The target is an integrase DNA-binding domain-containing protein from Pseudomonadota, and this sequence may be just one domain of it: MMVPPMALTDLKVKNLKPKGKPYKVSDFDGLFVSVQPNGSKLFRFKYRLNGKEGLLSFGKYPAVSLLKVR

The starting binder is a 123-residue nanobody: QVQLVESGGGLVQAGGSLRLSCAASESISSFKMIGWFRQAPGPEREFVATIFIRFGFTYYRNSVKGRFTISRDNAKNTVYLQMNNMKPEDTAVYYCAAARSLTGLDEPSYDYWGQGTQVTVSS

Predicted starting complex, target first:
Amino acid sequence: MMVPPMALTDLKVKNLKPKGKPYKVSDFDGLFVSVQPNGSKLFRFKYRLNGKEGLLSFGKYPAVSLLKVR
Amino acid sequence: QVQLVESGGGLVQAGGSLRLSCAASESISSFKMIGWFRQAPGPEREFVATIFIRFGFTYYRNSVKGRFTISRDNAKNTVYLQMNNMKPEDTAVYYCAAARSLTGLDEPSYDYWGQGTQVTVSS
Repeated sequence: MMVPPMALTDLKVKNLKPKGKPYKVSDFDGLFVSVQPNGSKLFRFKYRLNGKEGLLSFGKYPAVSLLKVR
Repeated sequence: QVQLVESGGGLVQAGGSLRLSCAASESISSFKMIGWFRQAPGPEREFVATIFIRFGFTYYRNSVKGRFTISRDNAKNTVYLQMNNMKPEDTAVYYCAAARSLTGLDEPSYDYWGQGTQVTVSS
């Protein structure tokens, strides 16, 4: 059984601060939060399909929560 | 032992509609996503649609967007695929699949599979 090393928490997502350029913070598997320079926090899912990577946007924190997207 | 049972397959005329059901032997809330694949004669199974169970977010292959709708009923432990404006190209065996992890949308990302239900669209 594999335990993800650094799962996010709601408190951690709430406390993420913007930087000069976009950055991402992984949860586990393909789920991550993208933090935009303007302070927006976007839940995204990186996936593979037909041998290619793709990206889904689940929506913006806090209207979309970590618990909900998990 | 997880079981997924598809139903609702059959013969339909082009332009018609059909609703598939996928009944799970346990609460569908225990899965991260449940989706549908299909296999026509010859080629590999192809992804059709998935629903992220807790969130309710849906994702579709491009060729079925606007025609197919995936939905869930947690009380009945069932996921549905409503197929409208069907085309002969939609003819296939449709498989329900469920995943406990969010690793991808391809076949290996799903842990449990149903036995399939035949859908035939006559022109």

Numbering is sequential along each chain, with no antibody scheme applied. The target's site is a largely hydrophobic strand surface (F28, L31, F45 to L49 and L56 to F58), bordered by the D29–G30 loop and by a stretch from V64 to R70 that includes a short helix. The nanobody's CDR2 lies over target L56, F58 and the helix, while CDR3 runs from the loop to target L49. All structures and changes in binding here come from a computational model that scores predicted interfaces, and none is measured. Each trial is made on, and compared with, the best design so far, the template.

## Trial 1: positions 52, 54 and 102

Changing F to I at position 52, R to Q at 54 and L to V at 102 makes the nanobody less likely to bind, by the model. In the template, CDR2's F52 rests on target F45, L56 and F58, its R54 touches target K68, and CDR3's L102 meets target F45. The variant cannot be placed reliably. Shrinking two hydrophobic side chains may leave gaps, but the three effects cannot be separated.

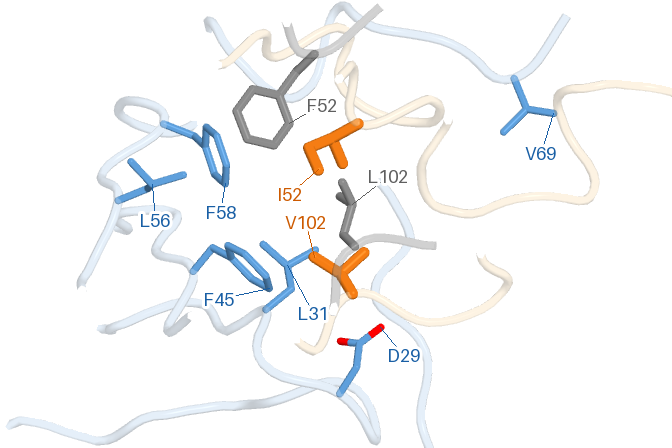
L102V and F52I near target D29, F45, L56 and F58, with old side chains gray, new ones orange and target residues blue. Here and below, any dashes link polar atoms that lie close in one sampled model; some don't hold up in repeat predictions, and the text doesn't count them.

## Trial 2: positions 55, 102 and 105

With F to I at position 55 and L to E at both 102 and 105, computed binding goes down sharply. No trustworthy complex emerges. Both CDR3 leucines lie against target F45, and L105 also covers target Y47 and L49. Burying carboxylates there should be costly, though the CDR2 mutation could contribute too.

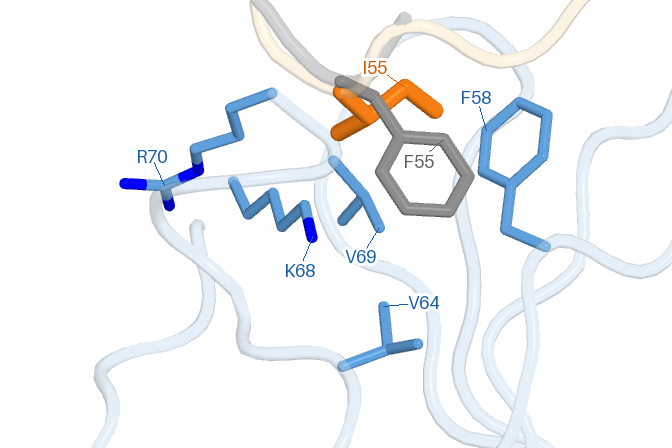
F55I beside target F58, V64, K68 and V69, with the variant laid onto the template's pose.

## Trial 3: position 55

On its own, F to I at position 55 is expected to help. The phenylalanine touches target F58, V64, K68 and V69. Isoleucine gives up V69, keeps the other three and adds a backbone-to-backbone hydrogen bond with K68, perhaps because a smaller hydrophobe lets CDR2 settle against the helix. This points to the glutamates as the trouble in trial 2. I55 joins the template.

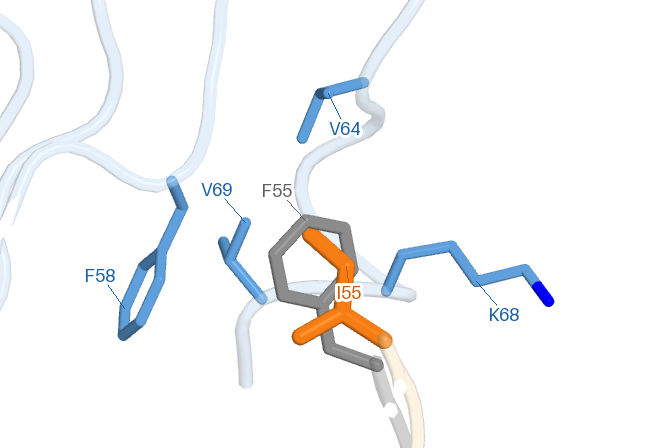
F55I with target F58, V64, K68 and V69.

## Trial 4: position 102

Computed binding goes down with L to F at position 102. Leucine contacts target F45 and bonds to the backbone of target G30. The ring keeps both, reaches target F28, V69 and R70, and gains a backbone hydrogen bond to D29. These richer contacts do not explain the loss, and L102 stays.

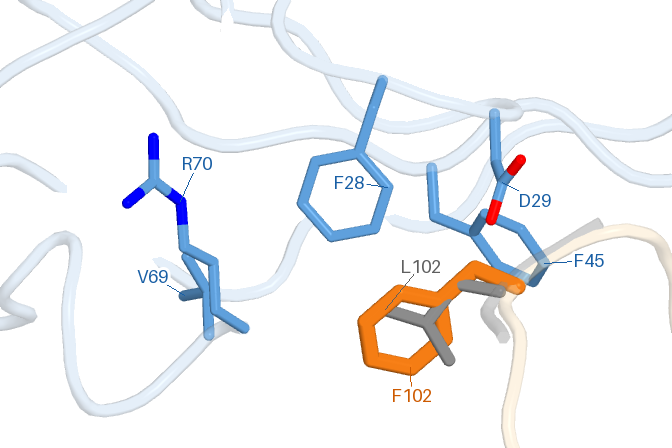
L102F among target F28, D29, F45, V69 and R70.

## Trial 5: position 104

G to F at position 104 is expected to hurt badly. This CDR3 glycine only grazes target F45, Y47 and R48, and the phenylalanine finds no lasting contact. Meanwhile the binder's L105 loses target F45, and its D106 loses a backbone bond to target R48. A bulky side chain here probably disturbs how the loop lies along the strand.

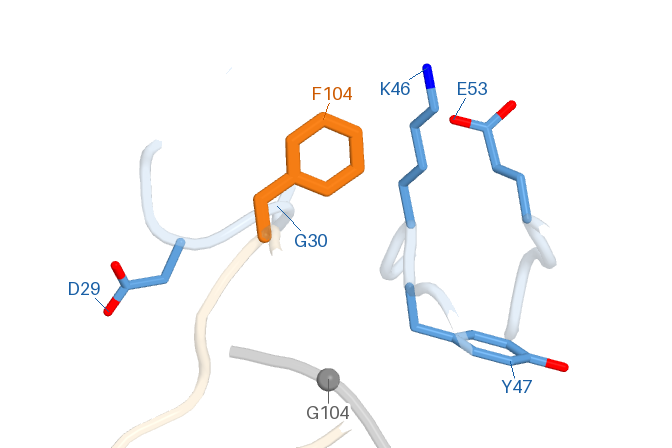
G104F near target D29, G30, K46 and Y47, with the old binder laid onto the new pose.

## Trial 6: position 52

After Y replaces F at position 52, the model finds the nanobody much less likely to bind. It offers no dependable pose. The only addition is a hydroxyl, but the ring sits among target F45, L56 and F58, where a polar tip may have neither room nor a hydrogen-bond partner.

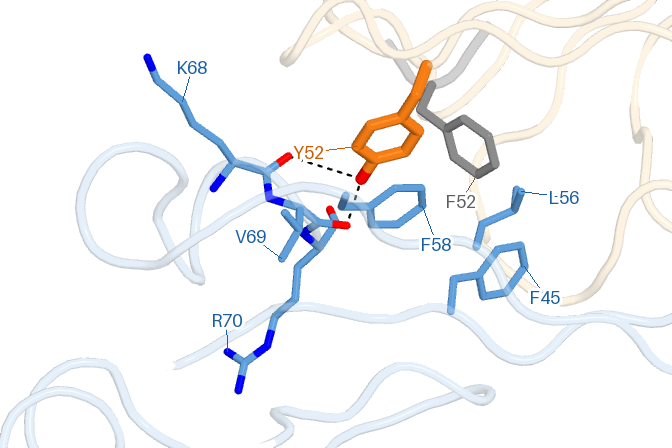
F52Y near target F45, L56, F58 and V69.

## Trial 7: positions 52, 55 and 101

Combining F to W at position 52, I to K at 55 and S to H at 101 sends computed binding far down. The variant's position is uncertain. It enlarges the ring on target F45, L56 and F58, puts a positive charge beside target V64 and K68, and adds bulk where CDR3 skims target D29. Any of these could be responsible.

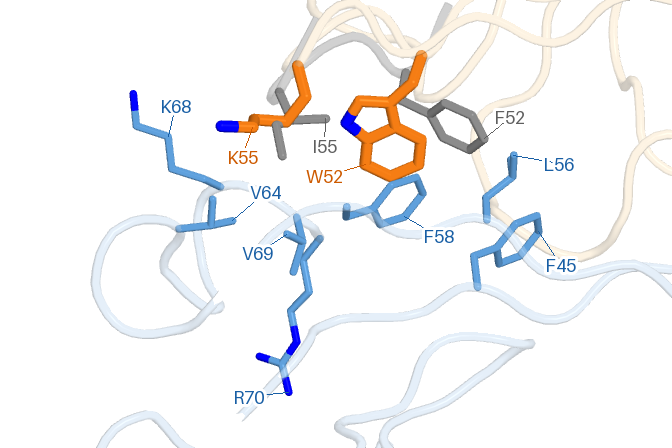
F52W and I55K with target F45, L56, F58, V64 and K68.

## Trial 8: position 108

P to V at position 108 leaves computed binding about the same. Neither residue holds a contact with the target at this CDR3 position. The binder's D106 stops packing against target R48, apparently at little cost. The template keeps its proline.

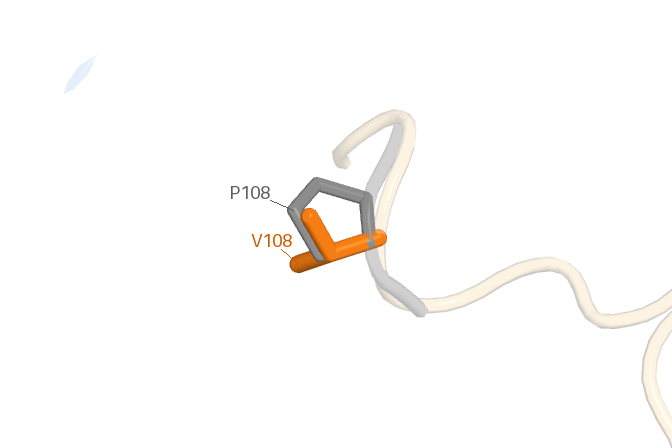
P108V, with no target residue close enough to draw.

## Trial 9: position 101

S to G at position 101 is expected to help a great deal. Both residues merely brush target D29, so the visible gains lie elsewhere. CDR1's K32 and CDR3's L102 now reach target F28, and the L102 backbone hydrogen-bonds to D29. Glycine may give the loop the room or backbone freedom to seat its neighbours better. G101 is carried forward.

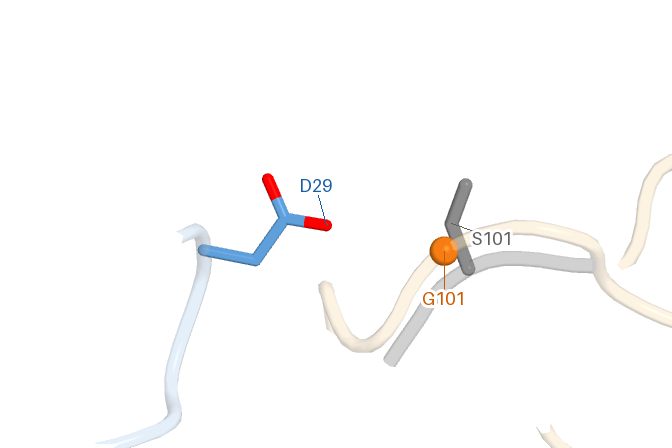
S101G next to target D29.

## Trial 10: positions 52, 101 and 104

The model rates a variant with F to V at position 52, G to Y at 101 and G to M at 104 far less likely to bind. It cannot place the complex with confidence. Valine removes the ring that covers target F45, L56 and F58, while two CDR3 glycines acquire large side chains. Lost packing and a crowded loop are both plausible causes.

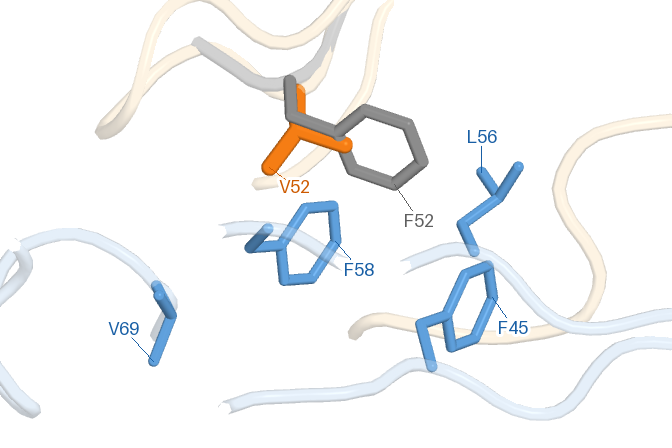
F52V by target F45, L56, F58 and V69, with the variant laid onto the template's pose.

## Trial 11: position 105

Computed binding falls steeply with L to S at position 105. Leucine spans target F45, Y47 and L49 while its backbone pairs with R48, whereas the serine variant has no reliable pose. Serine could in principle make the same backbone bond, so the missing hydrophobic side chain is the likelier cause.

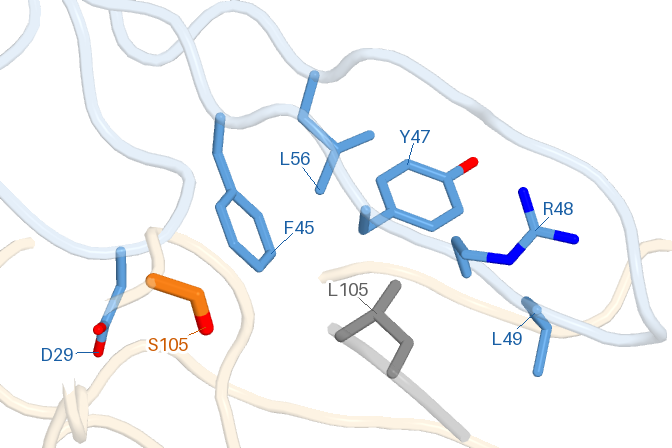
L105S near target F45, Y47, R48 and L49, with the variant laid onto the template's pose.

## Trial 12: position 55

I to N at position 55 is expected to hurt considerably. In the current template, isoleucine lies against target V64 and K68 and bonds to the K68 backbone. Asparagine makes only glancing contact with target F58, K68 and V69, and the binder's Y59 no longer packs against target Y47. Since the two side chains are similar in size, polarity is probably the problem.

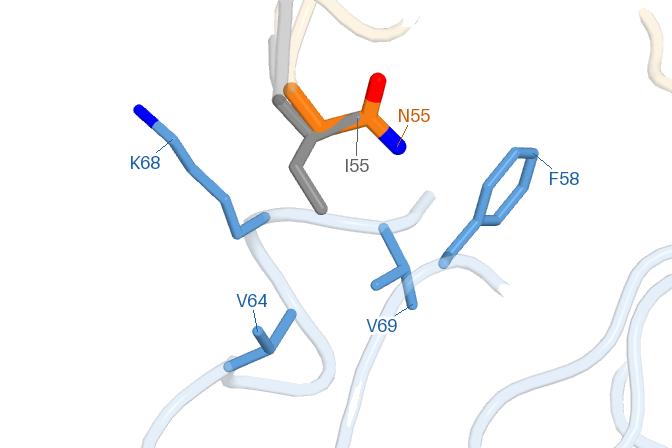
I55N with target F58, V64, K68 and V69.

## Trial 13: position 32

With K to E at position 32, the nanobody is much less likely to bind, by the model. The CDR1 lysine lies against target F28 and R70, and no convincing complex forms with glutamate. One might expect an acid to suit R70, but lysine's long aliphatic stem may matter more, or nearby target D29 may repel the new charge.

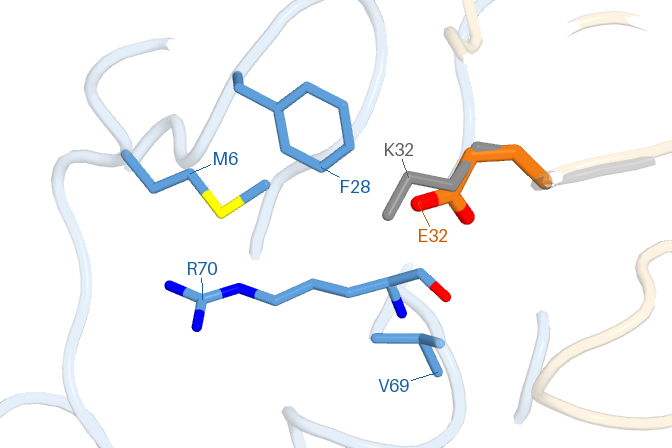
K32E near target M6, F28 and R70, with the variant laid onto the template's pose.

## Trial 14: positions 52, 102 and 106

Together, F to L at position 52, L to S at 102 and D to E at 106 bring computed binding down heavily. The pose is again unresolved. The first two mutations remove hydrophobic bulk around target F45, while the third lengthens a residue whose bond to target R48 uses only backbone. The lost packing looks more suspect, although nothing isolates it.

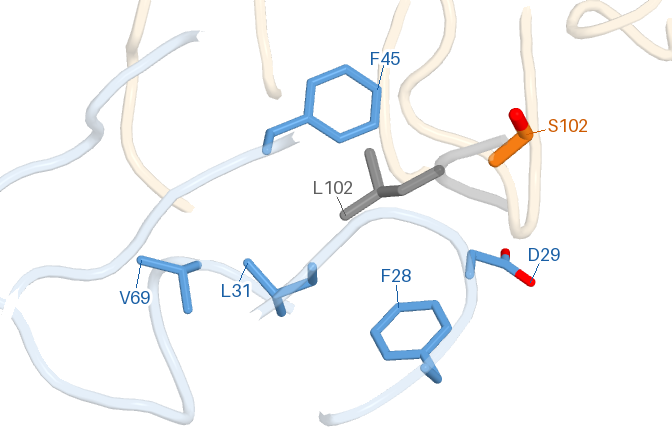
L102S among target F28, D29, L31 and F45, with the variant laid onto the template's pose.

## Trial 15: position 101

Changing G to I at position 101 causes a large drop in computed binding. Isoleucine loses even glycine's light touch on target D29. The binder's K32 and L102 both leave target F28, and I55 loses its backbone bond to target K68. New contacts, from binder K32 to the target R70 backbone and binder D106 to target L49, do not compensate. As in trial 9, having no side chain seems to seat the loop best.

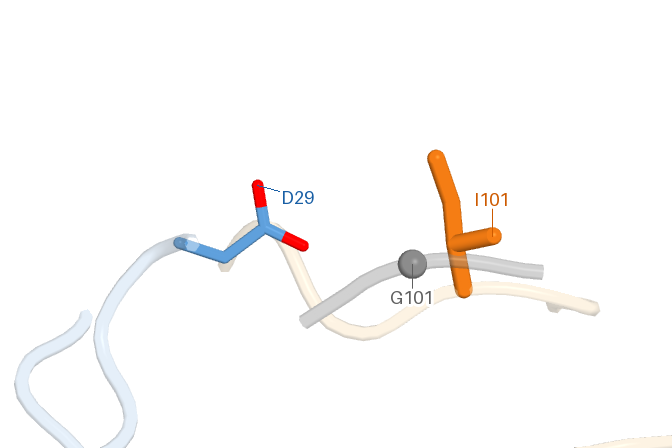
G101I beside target D29.

## Trial 16: position 105

L to D at position 105 is expected to hurt severely. The leucine's cover of target F45, Y47 and L49 gives way to a complex the model cannot settle on. Target R48 is close, yet a negative charge brings no rescue. Like serine, aspartate is probably too short and polar for this patch.

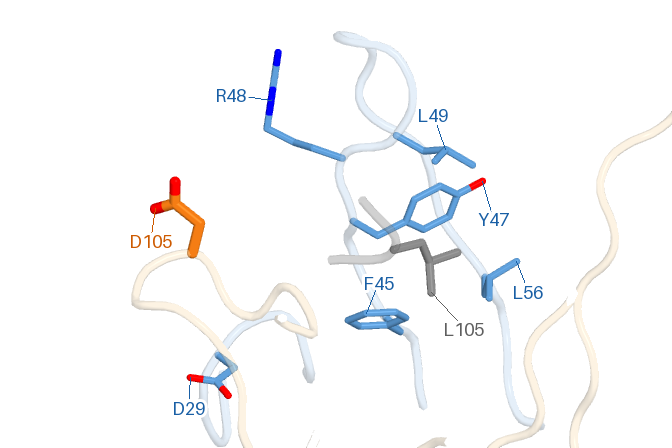
L105D near target F45, Y47, R48 and L49, with the variant laid onto the template's pose.

## Trial 17: position 104

By the model, G to L at position 104 makes binding far less likely. Leucine does pack against target R48, which glycine only skims. Binder D106 also gains target L49 and a bond to the N50 backbone, and binder R54 bonds to the target R70 backbone. But binder K32 and L102 lose target F28, and L102 loses its backbone bond to target G30. As with phenylalanine, added bulk seems to shift CDR3 out of place.

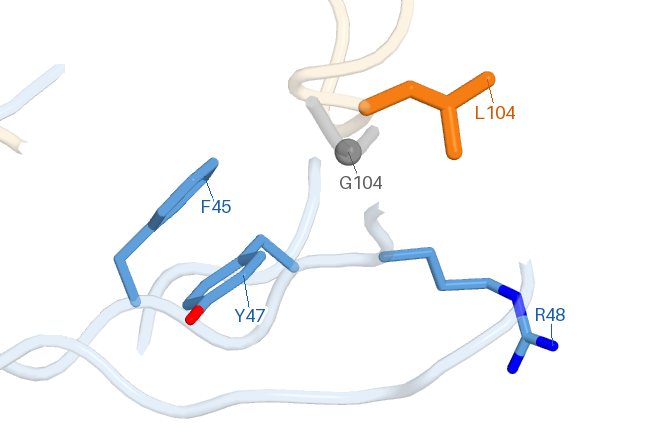
G104L with target F45, Y47 and R48.

## Trial 18: positions 33, 100 and 102

Computed binding goes up with M to Y at position 33, R to T at 100 and L to M at 102. CDR1's Y33 reaches target F45, where methionine had no steady contact, while position 100 stays off the target. M102 keeps leucine's contacts with target F28 and F45 and its bonds to D29 and G30, and adds L31, F58 and R70. A flexible chain may fit here better than the rigid ring of trial 4, but no single mutation can take the credit. All three are kept.

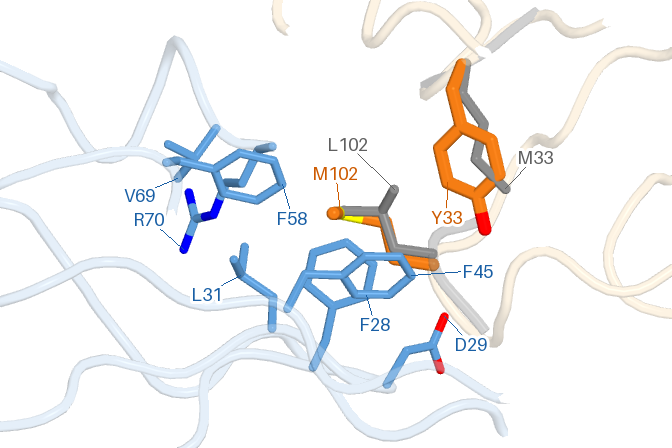
L102M and M33Y with target F28, L31, F45, F58 and R70.

## What the target wants

The best design comes from trial 18: QVQLVESGGGLVQAGGSLRLSCAASESISSFKYIGWFRQAPGPEREFVATIFIRIGFTYYRNSVKGRFTISRDNAKNTVYLQMNNMKPEDTAVYYCAAATGMTGLDEPSYDYWGQGTQVTVSS

It carries Y33, I55, T100, G101 and M102. Its modelled interface is confident, and it is predicted to be far more likely to bind than the starting nanobody.

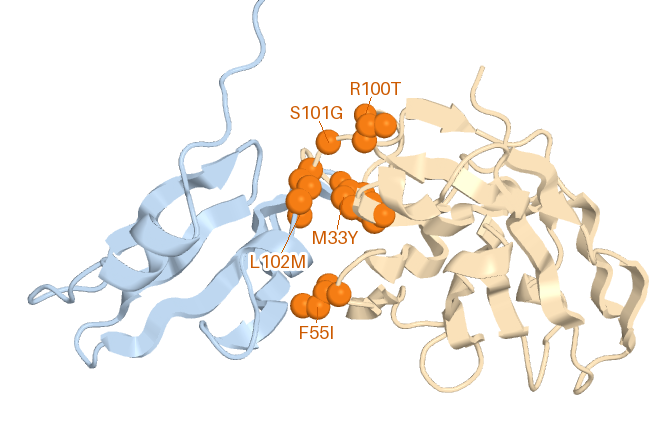
The whole final complex, with the target pale blue, the binder pale orange and side chains that differ from the start as orange spheres.

The predictions favor hydrophobic cover centred on target F45 and F58. On the binder, that means phenylalanine at 52, where even tyrosine fares badly, isoleucine at 55 against the helix, and leucine at 105 over target F45, Y47 and L49. Position 102 appears to suit leucine or methionine better than phenylalanine. Lysine is preferred to glutamate at 32, and tyrosine at 33 has support only as part of a combination. Binder F47, F57 and Y59 also contact the target but are untested.

The model also favors glycine at 101 and 104, probably so that CDR3 can lie close and make its backbone bonds to target D29, G30 and R48. It argues against bulk at those two positions and against polar or charged side chains at 52, 55 and 105. Extra contacts alone do not guarantee better computed binding, especially when they come at the expense of neighbouring ones.